Client: What surface does this minibinder cover on its target, an ADP-ribosyl cyclase/cyclic ADP-ribose hydrolase from Fagales?

Consultant: A largely hydrophobic patch of helix and strand, with charged residues around its rim. All structures and binding outcomes here are computed, not measured.

Client: The target sequence is: MASTSNVQILPSSSDLSSPISESPWEYEVFLSFRGEDTRYTFTERLYEALVEKGIVTFKDDEDLEIGKPISPELICAIKKSRMAVVVLSRNYASSTWCLQELVEIDKCVKESGMKIFPILYHEDPSNVRHQRETFADAFVEHDKRYKDNMKKAQGWRDALTKVANHSVYSLKDG

The starting binder, our first template, is: QSLEKLKKKIQKNVDKKFKKAKKKAKKKKGGGEDEEELIEAIDDIVIDIIISFFELVKEDDKKKQ

Structure prediction before any mutation:
Amino acid sequence: MASTSNVQILPSSSDLSSPISESPWEYEVFLSFRGEDTRYTFTERLYEALVEKGIVTFKDDEDLEIGKPISPELICAIKKSRMAVVVLSRNYASSTWCLQELVEIDKCVKESGMKIFPILYHEDPSNVRHQRETFADAFVEHDKRYKDNMKKAQGWRDALTKVANHSVYSLKDG
Amino acid sequence: QSLEKLKKKIQKNVDKKFKKAKKKAKKKKGGGEDEEELIEAIDDIVIDIIISFFELVKEDDKKKQ
Repeated sequence: MASTSNVQILPSSSDLSSPISESPWEYEVFLSFRGEDTRYTFTERLYEALVEKGIVTFKDDEDLEIGKPISPELICAIKKSRMAVVVLSRNYASSTWCLQELVEIDKCVKESGMKIFPILYHEDPSNVRHQRETFADAFVEHDKRYKDNMKKAQGWRDALTKVANHSVYSLKDG
Repeated sequence: QSLEKLKKKIQKNVDKKFKKAKKKAKKKKGGGEDEEELIEAIDDIVIDIIISFFELVKEDDKKKQ
């Protein structure tokens, strides 16, 4: 007599329709990066190395639509990722798409225990933590564009500071 | 304990690959090509670190079972 029949699962997005789940994650790694900076260099090489190791990796091929909200599909992909790798390169903060991803990743770290690996890619941690240099320049533009919703830009600043505080891995030229 | 093992493993790998990258850069001596090769070697080190970190994340998940 099997006693597994007592499992009553709510009908919304039931995991009973899945194969026996060994992992709740659809992706092992989510890559958040500024395509302008690293798509065809570091990020491509990282993606290829992860795939070669059989690590199911989400790499968003597009950060084309400045100012638009990230899609529900992208949010879902982040929520279903075991770990996020965030490539904090020179122009990362100029992309509102990247900043929206970062806020969602930060939520997942806090609420779901997602692991995060921030990479200060040829950047001084203090520039990210304190929004200096190109990060300051990005926020001059964001503060203008989002003047009527300054809490949004502050949320992005807060996410950058938190992510920089998680990282001890800095890629320096020395 | 697993965090300590991760740190030691990362440090060993970084030290090894950084030494190799410096030797390659010295061989080619002075030029834009040397800079580009050094950057690529450093990128490879970082990629290895990320993969090592991922493996530890998976090991931690297994221990929670």

Trial 1 is E40R+D43A, in the binder's second helix. E40 has a backbone hydrogen bond with target R45. D43 touches target F42, hydrogen-bonds to Y121 and forms a salt bridge with R45.

Consultant: Predicted binding is far weaker, with no reliable placement of the binder. Removing two acids and adding a positive charge near target R45 probably hurts.

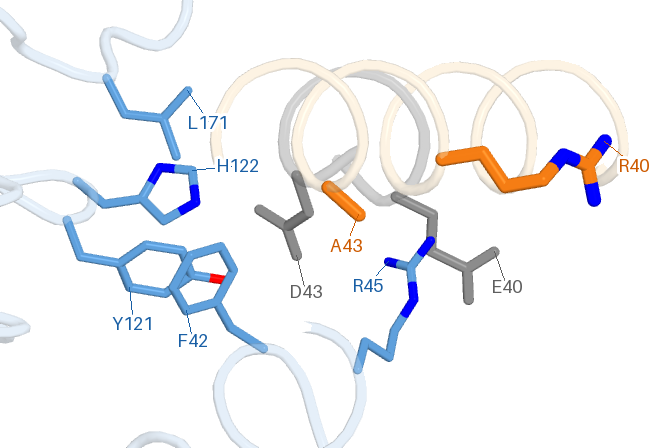
E40R+D43A near target F42, R45 and Y121, with old side chains gray, new ones orange and target residues blue. The close-ups each come from a single predicted structure, whose polar contacts are dashed; the text follows the consensus of the predictions, so the two can differ.

Client: Trial 2 is I49Y+F53L. Both original residues rest on target F117, and F53 also meets M83.

Consultant: Predicted binding is about the same, so the template stays. Y49 reaches target Y169 and hydrogen-bonds to the V168 backbone, while L53 keeps F117 but loses M83. Gains and losses may cancel.

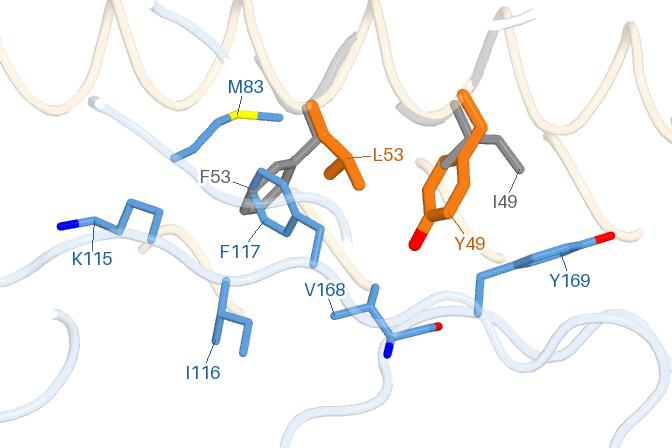
I49Y+F53L near target M83, F117, V168 and Y169.

Client: Trial 3 is D44Q+V46G+I50T+D61E. D44 and D61 form salt bridges with target R45 and R82, respectively. V46 touches target F42, I119 and L171, and I50 touches L46, V85, F117 and I119.

Consultant: This is expected to enhance affinity and becomes the template. E61 keeps the bridge and also lies against target R82, and T50 retains all but I119. Q44 and G46 touch little. The binder's first helix gains contacts with target K115 and Y169, so smaller side chains may let it settle closer, though no single change can take credit.

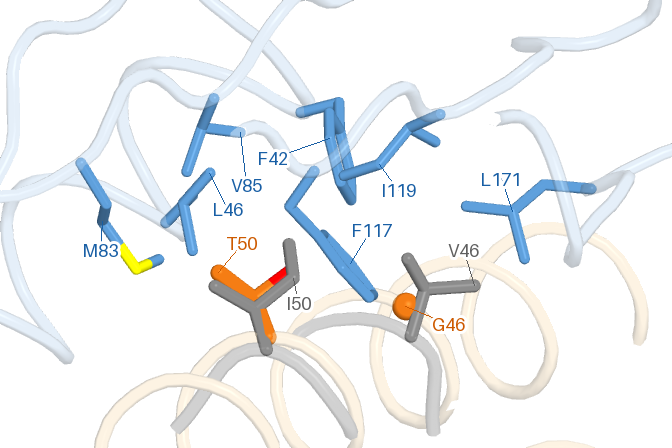
V46G and I50T near target F42, L46, V85, F117 and L171.

Client: Trial 4 is F18Q+Q44D. Neither original residue has a lasting target contact.

Consultant: The pair is computed to be neutral and is not kept. Q18 hydrogen-bonds to the target's S170 backbone, but binder K7 loses its bond to Y169. The restored D44 only grazes R45.

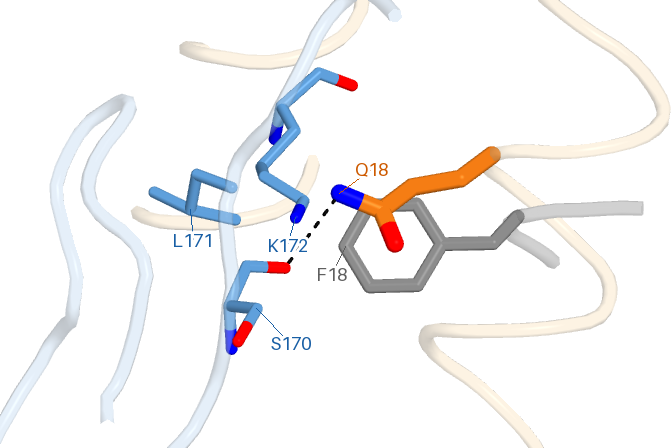
F18Q near target S170, L171 and K172.

Client: Trial 5 is Q11M+V14A, in the first helix. Q11 leans on target Y169, while V14 has no stable partner.

Consultant: This is predicted to improve binding, giving a new template. M11 lies along target S167, V168 and Y169, and A14 meets Y169. Binder E4 and K7 gain hydrogen bonds to S167. A flexible nonpolar side chain beside a small one probably fits this stretch more snugly.

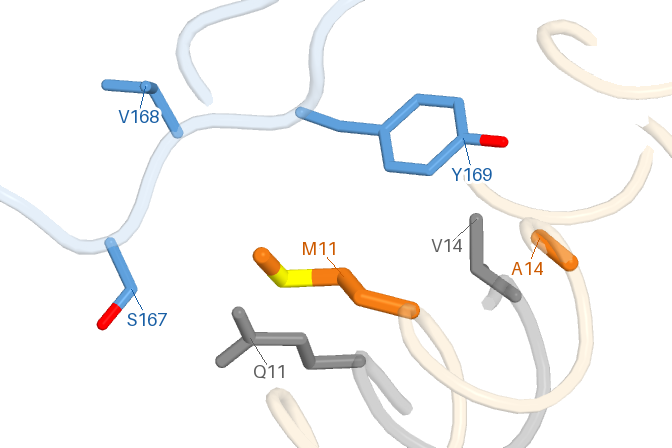
Q11M+V14A near target S167, V168 and Y169.

Client: Trial 6 is L3Y+E4D+D15E+F53Y. L3 touches target K115, E4 hydrogen-bonds to S167, D15 grazes Y169, and F53 covers M83 and F117.

Consultant: The variant is inferior by the score and is dropped. Y53 keeps both partners, but Y3 hardly reaches K115, and D4 and E15 hold nothing steadily. Binder K7 also loses target S167 and F117, suggesting a loosened first helix.

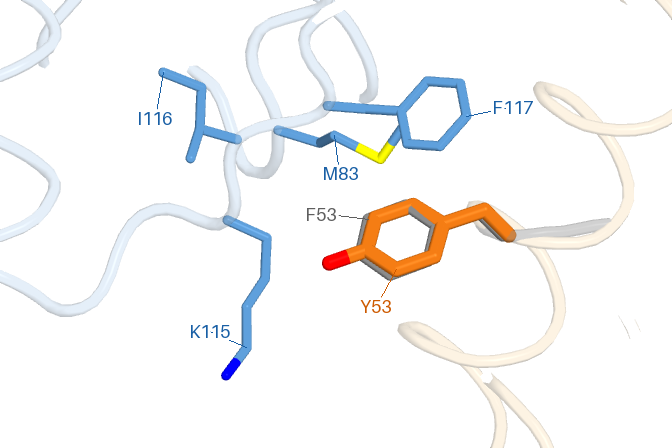
F53Y near target M83, K115 and F117.

Client: Trial 7 is K8R+K22P. K8 just brushes target S167, and K22 brushes D173 and G174.

Consultant: Predicted binding is much weaker. The binder sits differently, and neither new residue has a steady contact. Proline lacks the backbone hydrogen that a helix needs, so it may distort the first helix.

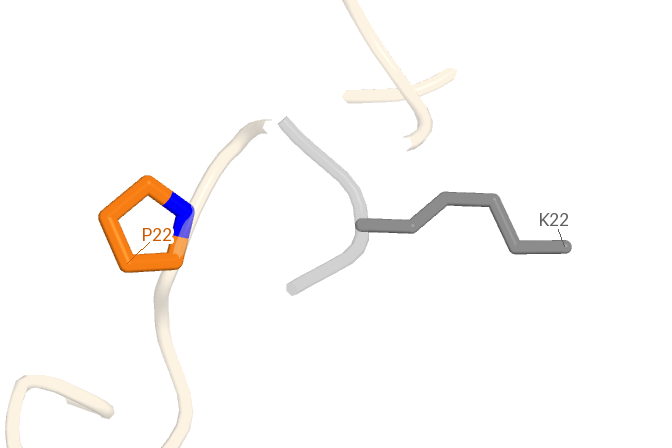
K22P, with the old binder overlaid on the variant's pose.

Client: Trial 8 is I47W+K58Y. I47 sits against target R45 and L46. K58 forms a salt bridge with target E28 and lies beside the like-charged R82.

Consultant: These are expected to reduce affinity sharply, and no dependable pose emerges. Tryptophan may be too bulky against the target helix, and tyrosine cannot form the salt bridge.

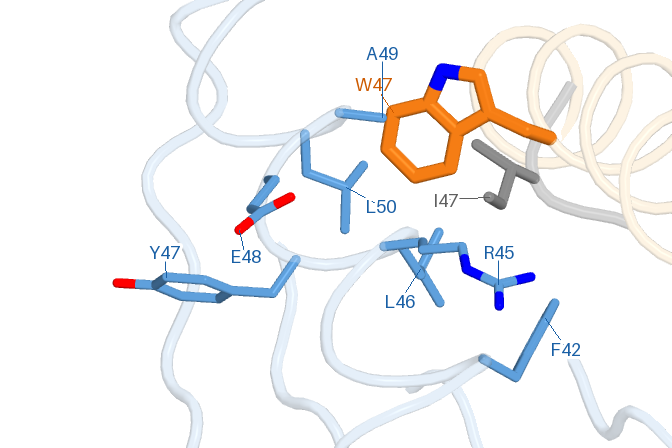
I47W near target F42, R45, L46 and A49.

Client: Trial 9 is A14S+I47V. A14 touches target Y169, and I47 touches R45 and L46.

Consultant: Predicted affinity hardly moves, so the template stands. S14 adds a hydrogen bond to Y169, V47 keeps both partners, and binder M11 loses target S167. These modest changes seem to preserve the fit.

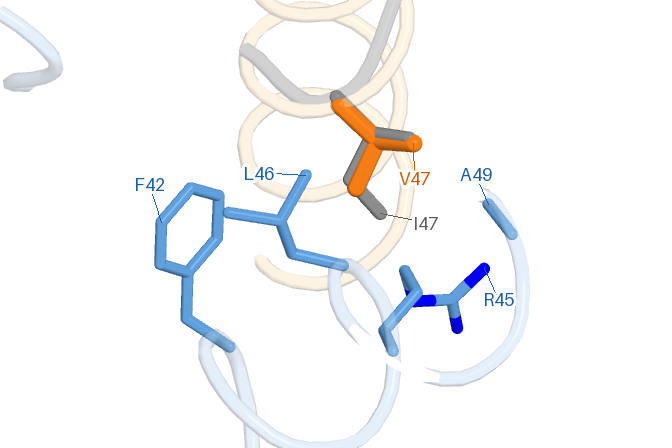
I47V near target F42, R45 and L46.

Client: Trial 10 is K7G+A14V+F18L+I51L. K7 hydrogen-bonds to the backbone of target I116 and S167 and lies on F117. A14 touches Y169, F18 touches K172, and I51 meets A49 and K53.

Consultant: The set is computed to be very unfavorable. L51 keeps its partners and adds target L50, but G7 and V14 make only glancing contacts, and L18 has no steady one. Glycine removes the lysine's reach and destabilizes helices, making it a plausible culprit.

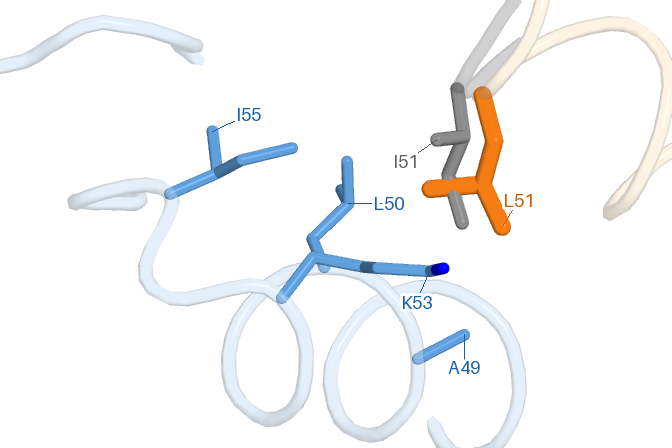
I51L near target A49, L50 and K53.

Client: Trial 11 is K8Q+V57E. K8 grazes target S167, and V57 sits against R82 and K115.

Consultant: This is predicted to impair binding. E57 touches only K115 and forms no salt bridge, despite two basic neighbors. Q8 has no stable contact, and binder L3, E4 and K7 each lose one. Position 57 may suit a nonpolar group against those side chains' carbon stems.

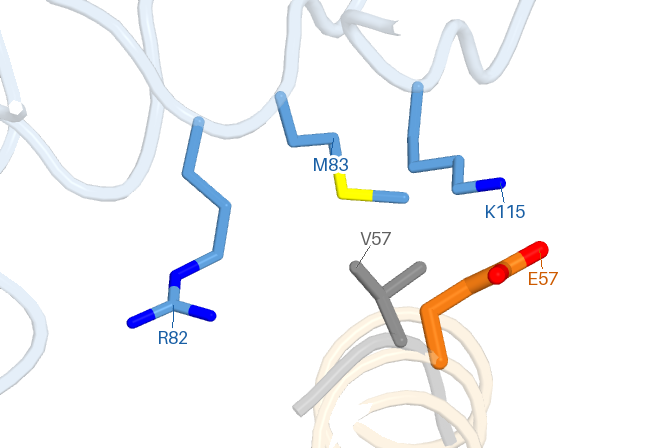
V57E near target R82, M83 and K115.

Client: Trial 12 is F18Y+I47L. F18 rests on target K172, and I47 on R45 and L46.

Consultant: By the score it is level with the template, which stays. Y18 hydrogen-bonds to the backbone of target K172 and G174, and L47 adds F42, while binder D43 stops nestling against Y121. Extra contacts need not raise predicted affinity.

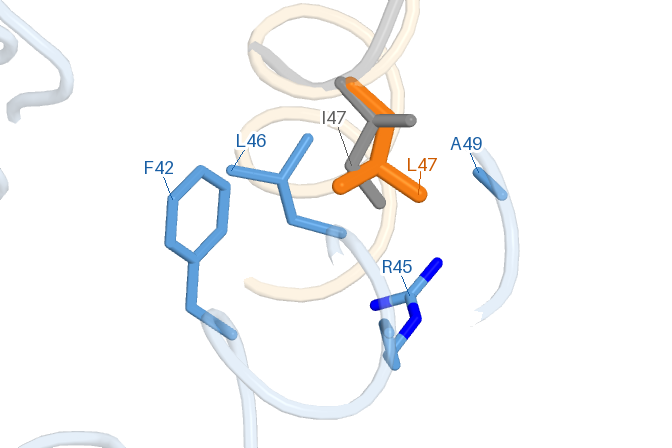
I47L near target F42, R45 and L46.

Client: Trial 13 is M11K+E61I. M11 covers target S167 through Y169, and E61 forms a salt bridge with R82.

Consultant: Predicted binding is far weaker. K11 merely skims V168, I61 skims R82, and binder E4 and K7 lose hydrogen bonds to S167. Putting a charge on a packing surface and removing one from an ion pair could both contribute.

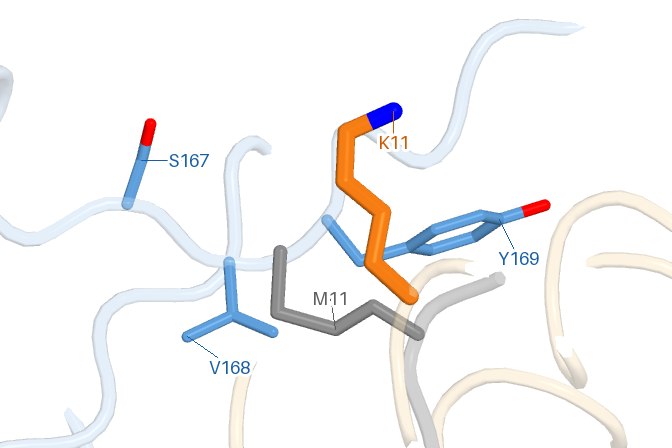
M11K near target S167, V168 and Y169.

Client: Trial 14 is D43F+I47K+I49F+F54N. D43 meets target F42 and Y121, I47 meets R45 and L46, and I49 meets F117 and Y169. F54 lies among E28, V29, I55 and M83.

Consultant: These are expected to reduce affinity greatly, leaving the binder's position uncertain. Lysine near target R45 and a small polar residue in the mostly hydrophobic F54 site both look ill-suited, but their effects cannot be separated.

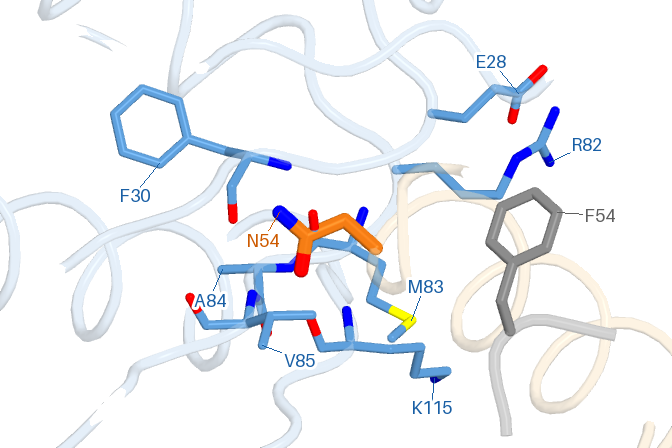
F54N near target E28, R82, M83 and V85.

Client: Trial 15 is E40L+I49L. E40 now only brushes target R45, and I49 rests on F117 and Y169.

Consultant: This pair is superior by the score and becomes the template. Both leucines keep the same contacts, and binder D15 gains a backbone hydrogen bond with target Y169. The contacts explain little, though leucine's stronger helix preference might help.

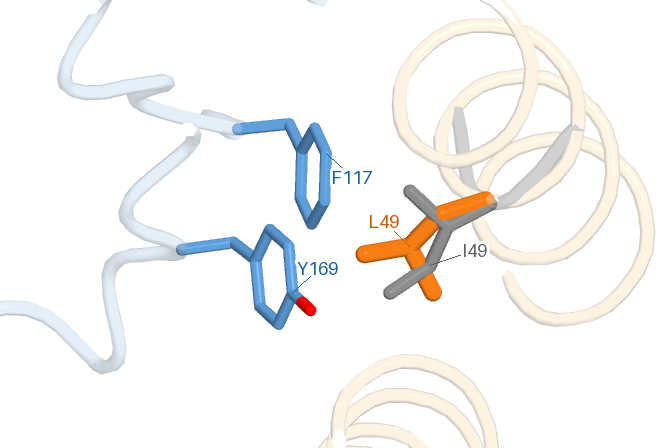
I49L near target F117 and Y169.

Client: Trial 16 is I42K+D43Q. I42 touches target L171. D43 meets F42, hydrogen-bonds to Y121 and pairs with R45.

Consultant: Predicted binding is essentially unchanged, so the template stays. K42 keeps L171, adds Y169 and hydrogen-bonds to the backbone of S170 and K172. Q43 loses Y121 but keeps F42 and hydrogen-bonds to R45, so an acid seems dispensable here, at least alongside K42.

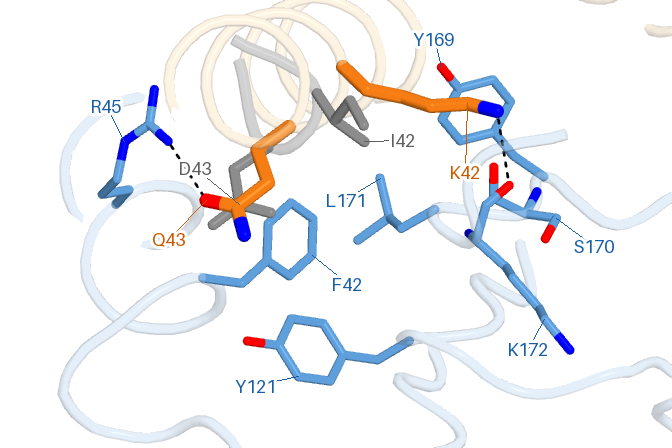
I42K+D43Q near target F42, R45, S170, L171 and K172.

Client: Trial 17 is F18Q+F54W. F18 lies on target K172 and D173, and F54 sits among E28, V29, I55 and M83.

Consultant: The pair is predicted to impair binding severely, with no trustworthy pose. F18Q was part of a neutral pair on an earlier template, so suspicion falls on tryptophan overfilling the site, though F18 has since gained contacts.

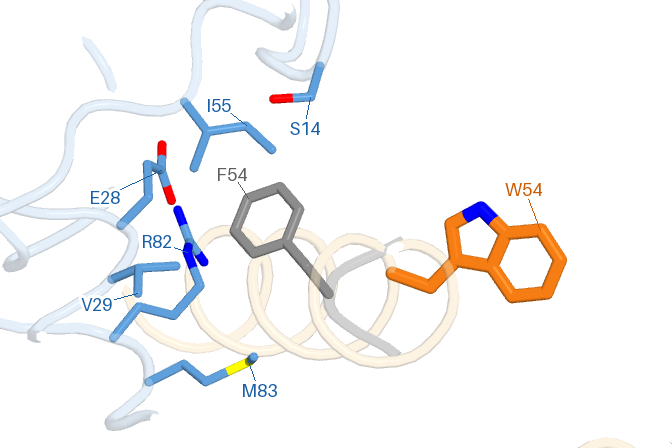
F54W near target E28, V29, I55 and M83.

Client: Which design comes out best?

Consultant: The one from trial 15, carrying Q11M+V14A+E40L+D44Q+V46G+I49L+I50T+D61E. Its predicted binding is far stronger than the starting binder's, and its interface is modelled with confidence.

Its sequence is: QSLEKLKKKIMKNADKKFKKAKKKAKKKKGGGEDEEELILAIDQIGIDLTISFFELVKEDEKKKQ

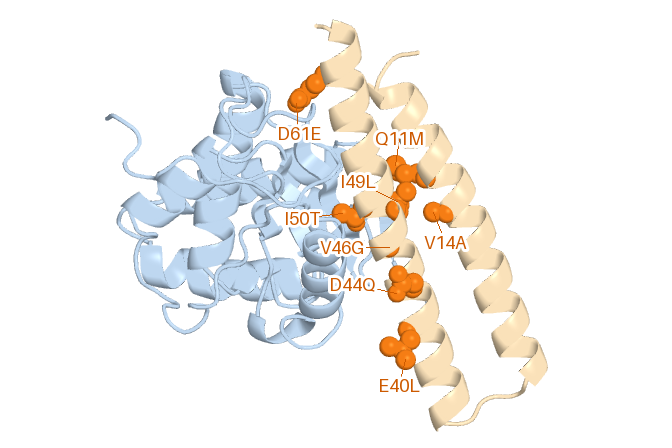
The final complex, with the target pale blue, the binder pale orange and changed side chains as orange spheres.

Client: What does this target want from a binder?

Consultant: The predictions favor a mostly nonpolar second helix: a medium aliphatic residue at binder position 47 against target R45 and L46, leucine at 49 and phenylalanine at 53 on target F117, phenylalanine at 54 by V29, I55 and M83, and valine at 57. Small residues fit at 46 and 50. At the rim, they favor a hydrogen-bonding residue at 43 near target R45, with binder K58 and E61 pairing with target E28 and R82.

On the first helix, they favor E4, K7, M11 and a small residue at 14, following target S167 through Y169. They disfavor glycine at 7, proline at 22, tryptophan at 47 or 54, asparagine at 54, and charges at 11, 47 or 57. Every change was made alongside others, so these preferences remain inferences.